Mutating an antibody Fv against a bacterial STAS domain

The antibody covers a surface of helices, loops and neighbouring strands on its target, a STAS domain-containing protein from Pseudomonadota. Hydrophobic side chains mingle there with polar groups and accessible backbone. Nothing here was measured: every structure and every effect on binding is computed.

The target sequence, possibly one domain of a larger protein, is: MTQNEGNLRVIRQTNQNIVIMEGMLDHEFARSLVPLAEKLTPPIIFDASRVSLITAAGSRVLLAFYQHFGVKPVLLNASPNILDVLKLTGTINYITLANDQPSLLGSTAK

The starting Fv is: VH: QVQLQQSGAEVMKPGASVKISCKGTGYGFINYPIEWVKQRPGHGLERIGEIDMLFDETNYNEKFRGKATFTADKSSKTAYMQLSSLTSEDSAVYYCARRSEDTKALGYWGQGTSVTVSS VL: DVLMTQTPLSLPVSLGDQASISCRSSQSLLTLFGKNNLEWYLQKPGQSPKLLIYKASNRASGVPDRFSGSGSGTDFTLKISRVEAEDLGVYYCFQSITLNQTFGGGTKLEIK

Predicted structure:
Amino acid sequence: MTQNEGNLRVIRQTNQNIVIMEGMLDHEFARSLVPLAEKLTPPIIFDASRVSLITAAGSRVLLAFYQHFGVKPVLLNASPNILDVLKLTGTINYITLANDQPSLLGSTAK
Amino acid sequence: QVQLQQSGAEVMKPGASVKISCKGTGYGFINYPIEWVKQRPGHGLERIGEIDMLFDETNYNEKFRGKATFTADKSSKTAYMQLSSLTSEDSAVYYCARRSEDTKALGYWGQGTSVTVSS
Amino acid sequence: DVLMTQTPLSLPVSLGDQASISCRSSQSLLTLFGKNNLEWYLQKPGQSPKLLIYKASNRASGVPDRFSGSGSGTDFTLKISRVEAEDLGVYYCFQSITLNQTFGGGTKLEIK
Repeated sequence: MTQNEGNLRVIRQTNQNIVIMEGMLDHEFARSLVPLAEKLTPPIIFDASRVSLITAAGSRVLLAFYQHFGVKPVLLNASPNILDVLKLTGTINYITLANDQPSLLGSTAK
Repeated sequence: QVQLQQSGAEVMKPGASVKISCKGTGYGFINYPIEWVKQRPGHGLERIGEIDMLFDETNYNEKFRGKATFTADKSSKTAYMQLSSLTSEDSAVYYCARRSEDTKALGYWGQGTSVTVSS
Repeated sequence: DVLMTQTPLSLPVSLGDQASISCRSSQSLLTLFGKNNLEWYLQKPGQSPKLLIYKASNRASGVPDRFSGSGSGTDFTLKISRVEAEDLGVYYCFQSITLNQTFGGGTKLEIK
């Protein structure tokens, strides 16, 4: 199921939820991610391939997804500048980094 | 009917290693980390760390780095914790646990495995 | 590491008494989603721990309404309005806001 909300799009798949993000993950964009914590379940994949910049507020919201679910969200295709912010804020320790779409699955039974 | 079934009690000599198991049934085993908790008599509960089978990632509380090693066998749906260089301070009951979907808290616990290190 | 300090360490009660257990954390447990990552567990003699309260104030399924959790930030309280024999055991608070998640030292609820 795909859901368009401003600079993001949510794709629900059998065994994962993919949040495709675009633009700057700033304070306002970070606010738009907050409702997803109530709508989605892990694993949650934040696709950053179209994200140009992340602020401290954006970094904190990714950390909050870990805190909410007790499971590290995946950040897919983050650029080096995004990784630098995540390192500086300490958020990098609370996320799983990936490039290319990770196979999700776990051996989820039908 | 999530169940976490642990291996039986172990009596070990100082300096040995022991490996205890936790089999998870009634759910998609790989989809939730298995967490490990230590309880010495009179010392309460201590979280050791976790293994995430989906991403093959382990996280250890600093106190247990070098003491505990987590592995898993995805095909048998079993997580393992190995304790190395055993001392009397490793004598404890060890629990495996898993978070529940609705609470996000440790809602499922194994029955515990007693490890006794006798000198 | 987040230090979790429980008081008292031992709480002798008579059946039917009110009981109150305090938990203090060295860091705020409040997330951006407005929830506190604080849990309460009861371990009855000879049993595995059982979840009582999650997100500081929500009762887990099957937990009687005589149990209530409250607090925010760094100060949290578990209350039992009328202690019953089945409530005896050791109570632990637990923070899950960091990777190095930690329990409090425990509070033993026992008969006077």

Heavy and light chain residues carry the prefixes H: and L:, and target residues have none. Numbering is sequential along each chain and follows no antibody scheme. At the outset, the light chain lies mainly against the helices, especially Ala64 to His68, while the heavy chain meets the loops at Pro43 and Gly70 and the strand residues Val74 and Thr96. Each variant is built on the incumbent, the best design so far, and compared with it.

Tyrosine in place of H:Glu101, in CDR-H3, is expected to reduce affinity sharply. The glutamate makes no persistent contact with the target, and the variant cannot be placed with confidence, so the contacts offer no explanation. The starting design remains the incumbent.

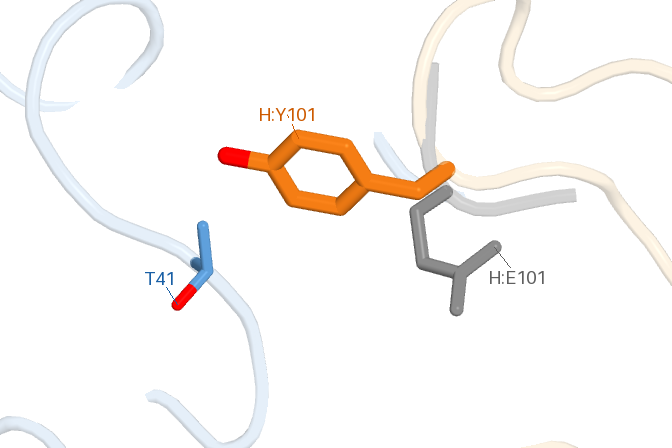
Tyrosine in place of H:Glu101 near Thr41, with the old side chain gray, the new one orange and target residues blue, as in all close-ups. Each close-up shows one of several predicted models, with close polar atoms joined by dashes; the description keeps to bonds found in a majority of the models.

With arginine in place of L:Phe33, in CDR-L1, the variant comes out far behind in the prediction. The phenylalanine rests against Val34, Ala37, Ala64, Phe65 and His68, whereas the arginine variant has no reliable pose. A charged group is probably ill suited to this largely nonpolar patch, where it would shed water with little compensation. The phenylalanine stays.

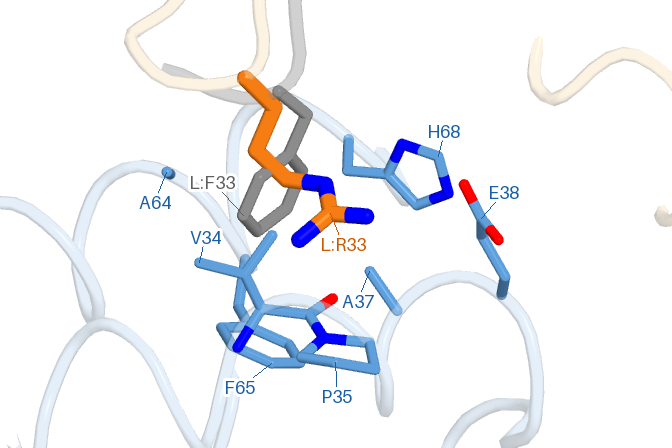
Arginine in place of L:Phe33, superimposed on the earlier pose, among Val34, Ala37, Ala64, Phe65 and His68.

Arginine in place of H:Leu54, in CDR-H2, is expected to enhance affinity. Both residues lie against Pro43, since arginine has a hydrocarbon stem beneath its charged tip. Elsewhere, H:Pro33 now touches Val71 and H:Lys104 touches His68, so the benefit may come from a slightly different seating of the heavy chain. This variant becomes the incumbent.

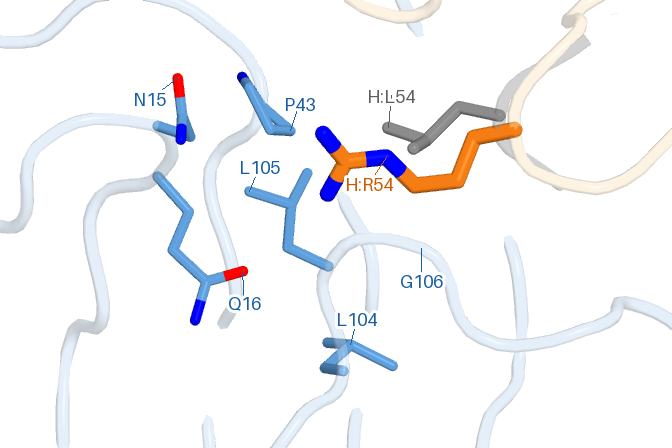
Arginine in place of H:Leu54, with Asn15, Gln16, Pro43 and Leu105.

Lysine in place of L:Gln101, in CDR-L3, makes the design more likely to bind, by the model. Old and new side chains both form a hydrogen bond to Tyr66. Lysine is a longer, charged donor, but the contacts do not reveal why it is preferred. The mutation is carried forward.

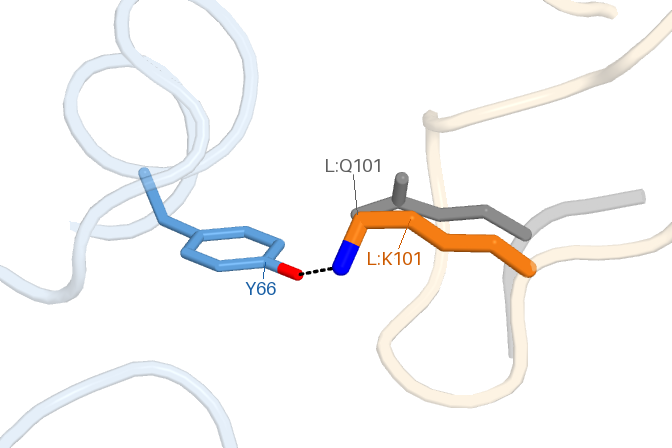
Lysine in place of L:Gln101, beside Tyr66.

Serine in place of H:Arg54 comes out behind in the prediction. The arginine's contact with Pro43 gives way to a glancing one with Thr108. H:Tyr32 also leaves Val71, although the backbone of L:Thr98 gains a hydrogen bond to Tyr66. Serine seems too short to cover the proline as leucine and arginine do, and the arginine is retained.

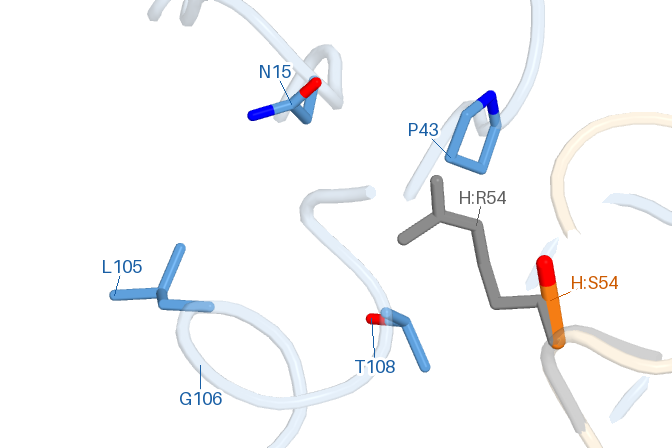
Serine in place of H:Arg54, with Pro43, Leu105 and Thr108.

The next variant puts methionine in place of H:Tyr32, threonine in place of H:Phe55 and valine in place of L:Lys101, and is expected to reduce affinity. The tyrosine's packing against Val71 dwindles to light contact with Pro42, Phe69 and Val71. The threonine holds neither Val74 nor Thr96, both covered by the phenylalanine, and valine has no polar side-chain group to bond with Tyr66. Any of these losses could be responsible, and none of the mutations is kept.

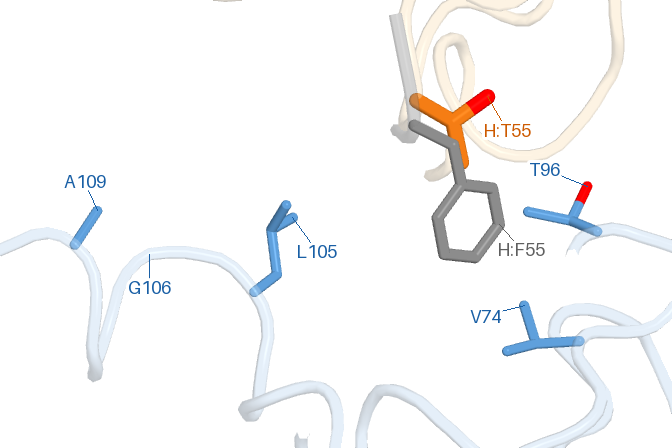
Threonine in place of H:Phe55, with Val74, Thr96 and Leu105.

Combining arginine in place of H:Asp52, serine in place of H:Arg54 and glutamine in place of L:Ile97 leaves the design less likely to bind, by the model. Where the aspartate had no lasting contact, the arginine forms hydrogen bonds to Thr96 and the backbone of Lys72. However, the serine abandons Pro43, and H:Tyr32 again loses Val71. The glutamine still lies against Gln67 but lacks the hydrogen bond made by the isoleucine's backbone. Since the serine is unfavourable alone, the other mutations cannot be judged separately. The incumbent stands.

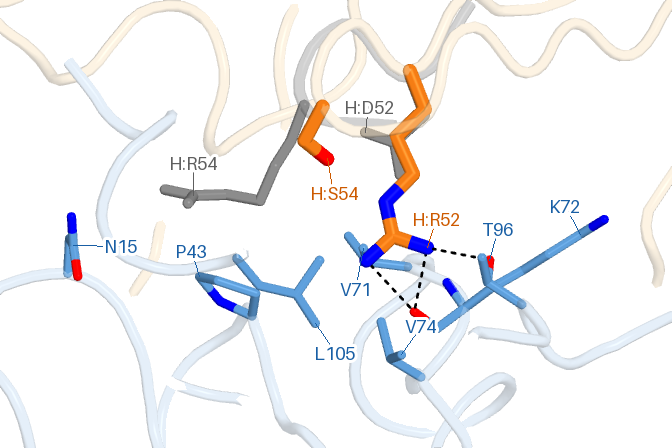
Serine in place of H:Arg54 and arginine in place of H:Asp52, with Pro43, Lys72 and Thr96.

For threonine in place of both H:Phe55 and L:Phe33, the prediction is a steep fall in affinity. H:Thr55 keeps Thr96 but loses Val74, and L:Thr33 merely brushes Val34, vacating the patch that the ring filled. H:Asn31 gains Pro43, while H:Tyr32 loses Val71. The small side chains probably leave too much hydrophobic surface uncovered, though their shares of the cost are unknown. Both phenylalanines remain.

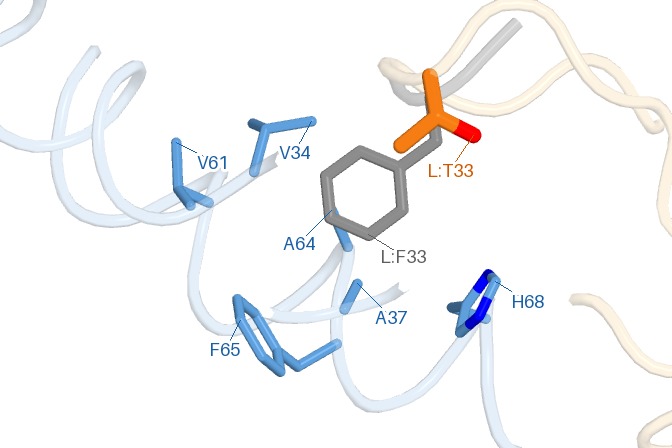
Threonine in place of L:Phe33, with Val34, Ala37, Ala64, Phe65 and His68.

Histidine in place of H:Arg99, in CDR-H3, leaves predicted affinity about the same. In the incumbent the arginine only skims Phe69 and Gly70, and the histidine skims Gly70, so little appears to be at stake. The hydrogen bond from L:Lys101 to Tyr66 disappears without evident cost. The mutation is not adopted.

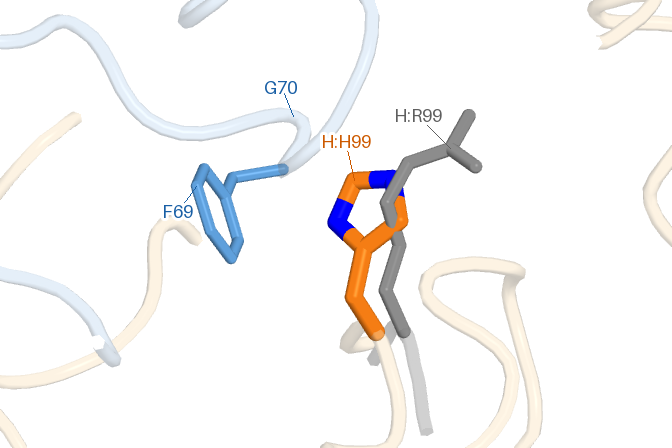
Histidine in place of H:Arg99, near Phe69 and Gly70.

With phenylalanine in place of L:Leu32 and tyrosine in place of L:Leu99, the variant draws level in the prediction. L:Phe32 keeps Arg60 and Val61, gives up Ala64 and reaches Ala30 and Val34. L:Tyr99 covers Tyr66, Asn93 and Tyr94 just as the leucine does, and H:Glu50 gains a hydrogen bond to Tyr66. The rings may simply do work that the leucines already do, so the incumbent is unchanged.

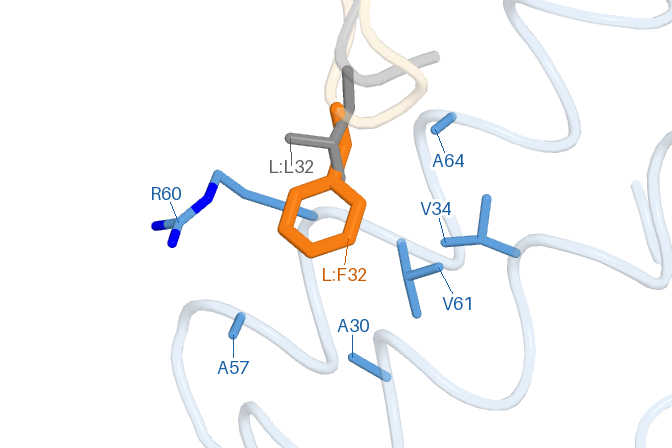
Phenylalanine in place of L:Leu32, with Ala30, Val34, Arg60, Val61 and Ala64.

Tyrosine in place of both H:Glu101 and L:Ile97 comes out ahead in the prediction. H:Tyr101 lies against Thr41 and Lys110, where the glutamate had no regular partner. L:Tyr97 preserves the packing on Gln67 and bonds to it through the side chain, where isoleucine used its backbone. L:Thr31 and L:Lys35 close on His68, H:Lys104 shifts from His68 to Thr41, and H:Tyr32 leaves Val71. The same heavy chain mutation fared badly alone on the starting design, so its effect apparently depends on context, and neither tyrosine can be credited individually. Both are carried forward.

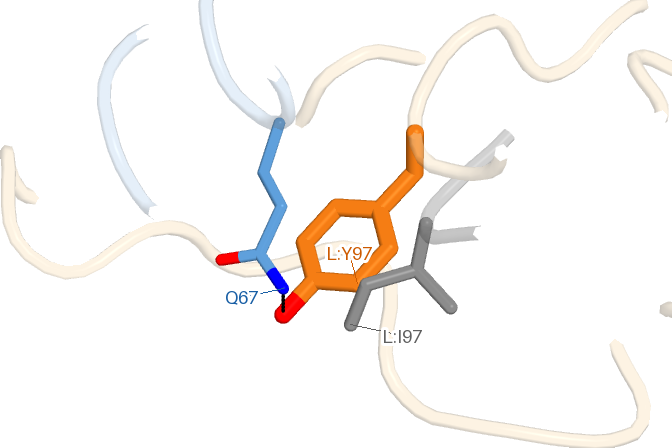
Tyrosine in place of L:Ile97, beside Gln67.

Threonine in place of H:Asn31, alanine in place of H:Tyr101 and tyrosine in place of H:Lys104 are together expected to enhance affinity. The threonine packs against Pro43, giving up the asparagine's hydrogen bonds to Asn15 and the backbone of Ala109. The alanine loses Lys110 and scarcely reaches Thr41, which shows that a ring there is dispensable in this setting. H:Tyr104 keeps the lysine's contact with Phe69 and trades Thr41 for Pro42. Better nonpolar cover of the prolines is a plausible reason for the gain, though no mutation is isolated. This variant takes over as the incumbent.

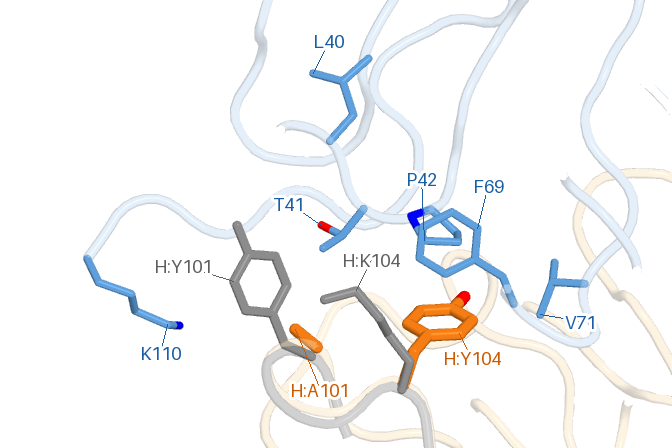
Tyrosine in place of H:Lys104 and alanine in place of H:Tyr101, with Thr41, Pro42, Phe69 and Lys110.

Leucine in place of L:Tyr97 makes the design far less likely to bind, by the model. It still packs against Gln67 but forms no hydrogen bond to it. L:Thr31 and L:Lys35 both lose His68, and L:Lys101 switches from the backbone of Gly70 to Tyr66. Isoleucine and tyrosine each bond to Gln67 in their own way, whereas glutamine and leucine do not, which suggests that this bond helps seat the light chain. The tyrosine is kept.

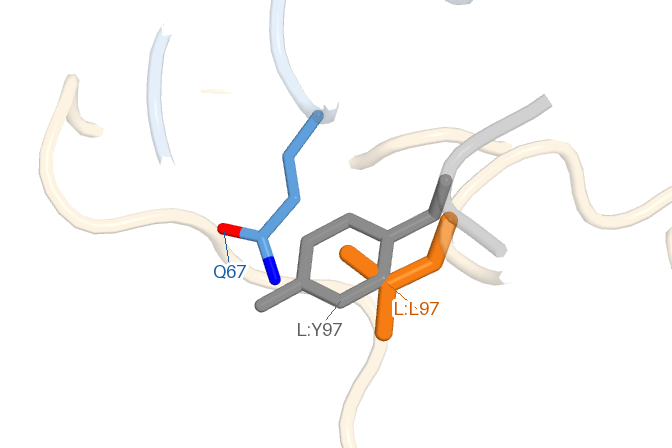
Leucine in place of L:Tyr97, beside Gln67.

Isoleucine in place of H:Tyr27, in CDR-H1, brings no appreciable change in predicted affinity. Unlike the tyrosine, it settles against Lys110, at the target's C terminus. H:Tyr32 gains packing and a hydrogen bond at Pro42, and H:Phe55 reaches Leu105, but H:Arg54 loses a hydrogen bond to Gln16. These peripheral exchanges may cancel, and the mutation is left out.

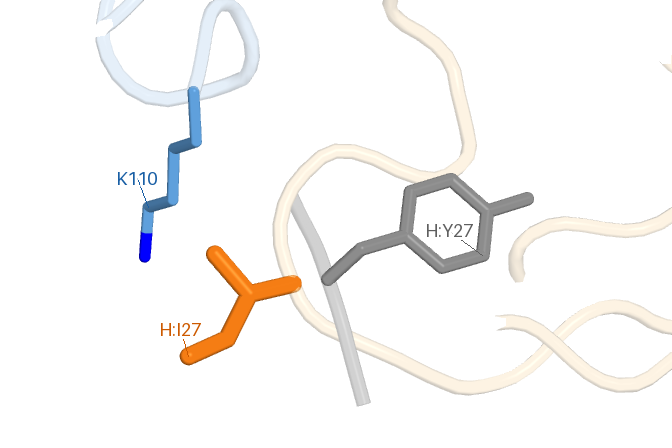
Isoleucine in place of H:Tyr27, near Lys110.

The best design overall therefore differs from the start by H:Thr31, H:Arg54, H:Ala101, H:Tyr104, L:Tyr97 and L:Lys101. It comes out far ahead of the starting Fv in the prediction, with a confidently modelled interface.

Its sequence is: VH: QVQLQQSGAEVMKPGASVKISCKGTGYGFITYPIEWVKQRPGHGLERIGEIDMRFDETNYNEKFRGKATFTADKSSKTAYMQLSSLTSEDSAVYYCARRSADTYALGYWGQGTSVTVSS VL: DVLMTQTPLSLPVSLGDQASISCRSSQSLLTLFGKNNLEWYLQKPGQSPKLLIYKASNRASGVPDRFSGSGSGTDFTLKISRVEAEDLGVYYCFQSYTLNKTFGGGTKLEIK

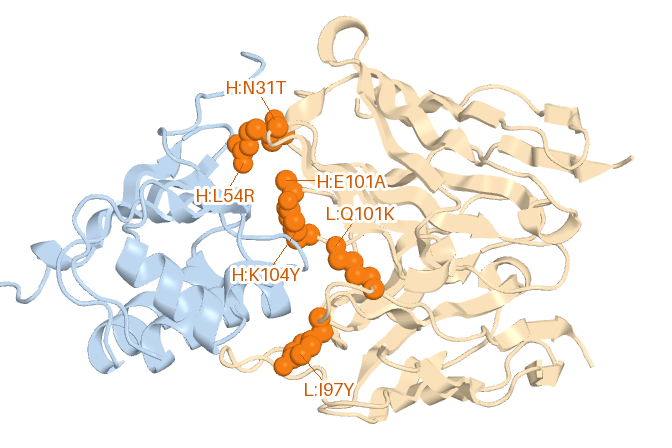
The whole final complex, with the target pale blue, the binder pale orange and side chains that differ from the start as orange spheres.

Against this target, the predictions most clearly favour a large hydrophobic ring at L:33, on the patch formed by Val34, Ala37, Ala64, Phe65 and His68, and a residue at L:97 that both packs against and hydrogen bonds to Gln67, as tyrosine does. Around these, L:Asn37 and L:Lys55 bond to the backbone of Gln67 and His68, and lysine is preferred to glutamine at L:101, near Tyr66 and Gly70. Leucines suffice at L:32 and L:99. On the heavy chain, the predictions favour a long side chain at H:54, with arginine, which ends up bonded to Gln16, the best of those tried. Phenylalanine at H:55 over Val74 and Thr96, tyrosine at H:104 against Pro42 and Phe69, and threonine at H:31 on Pro43 have support only from combined mutations. The predictions argue against arginine at L:33, serine at H:54, leucine at L:97 and shrinking the phenylalanines at H:55 and L:33 together, and they show no reward for the changes tried at H:27 and H:99.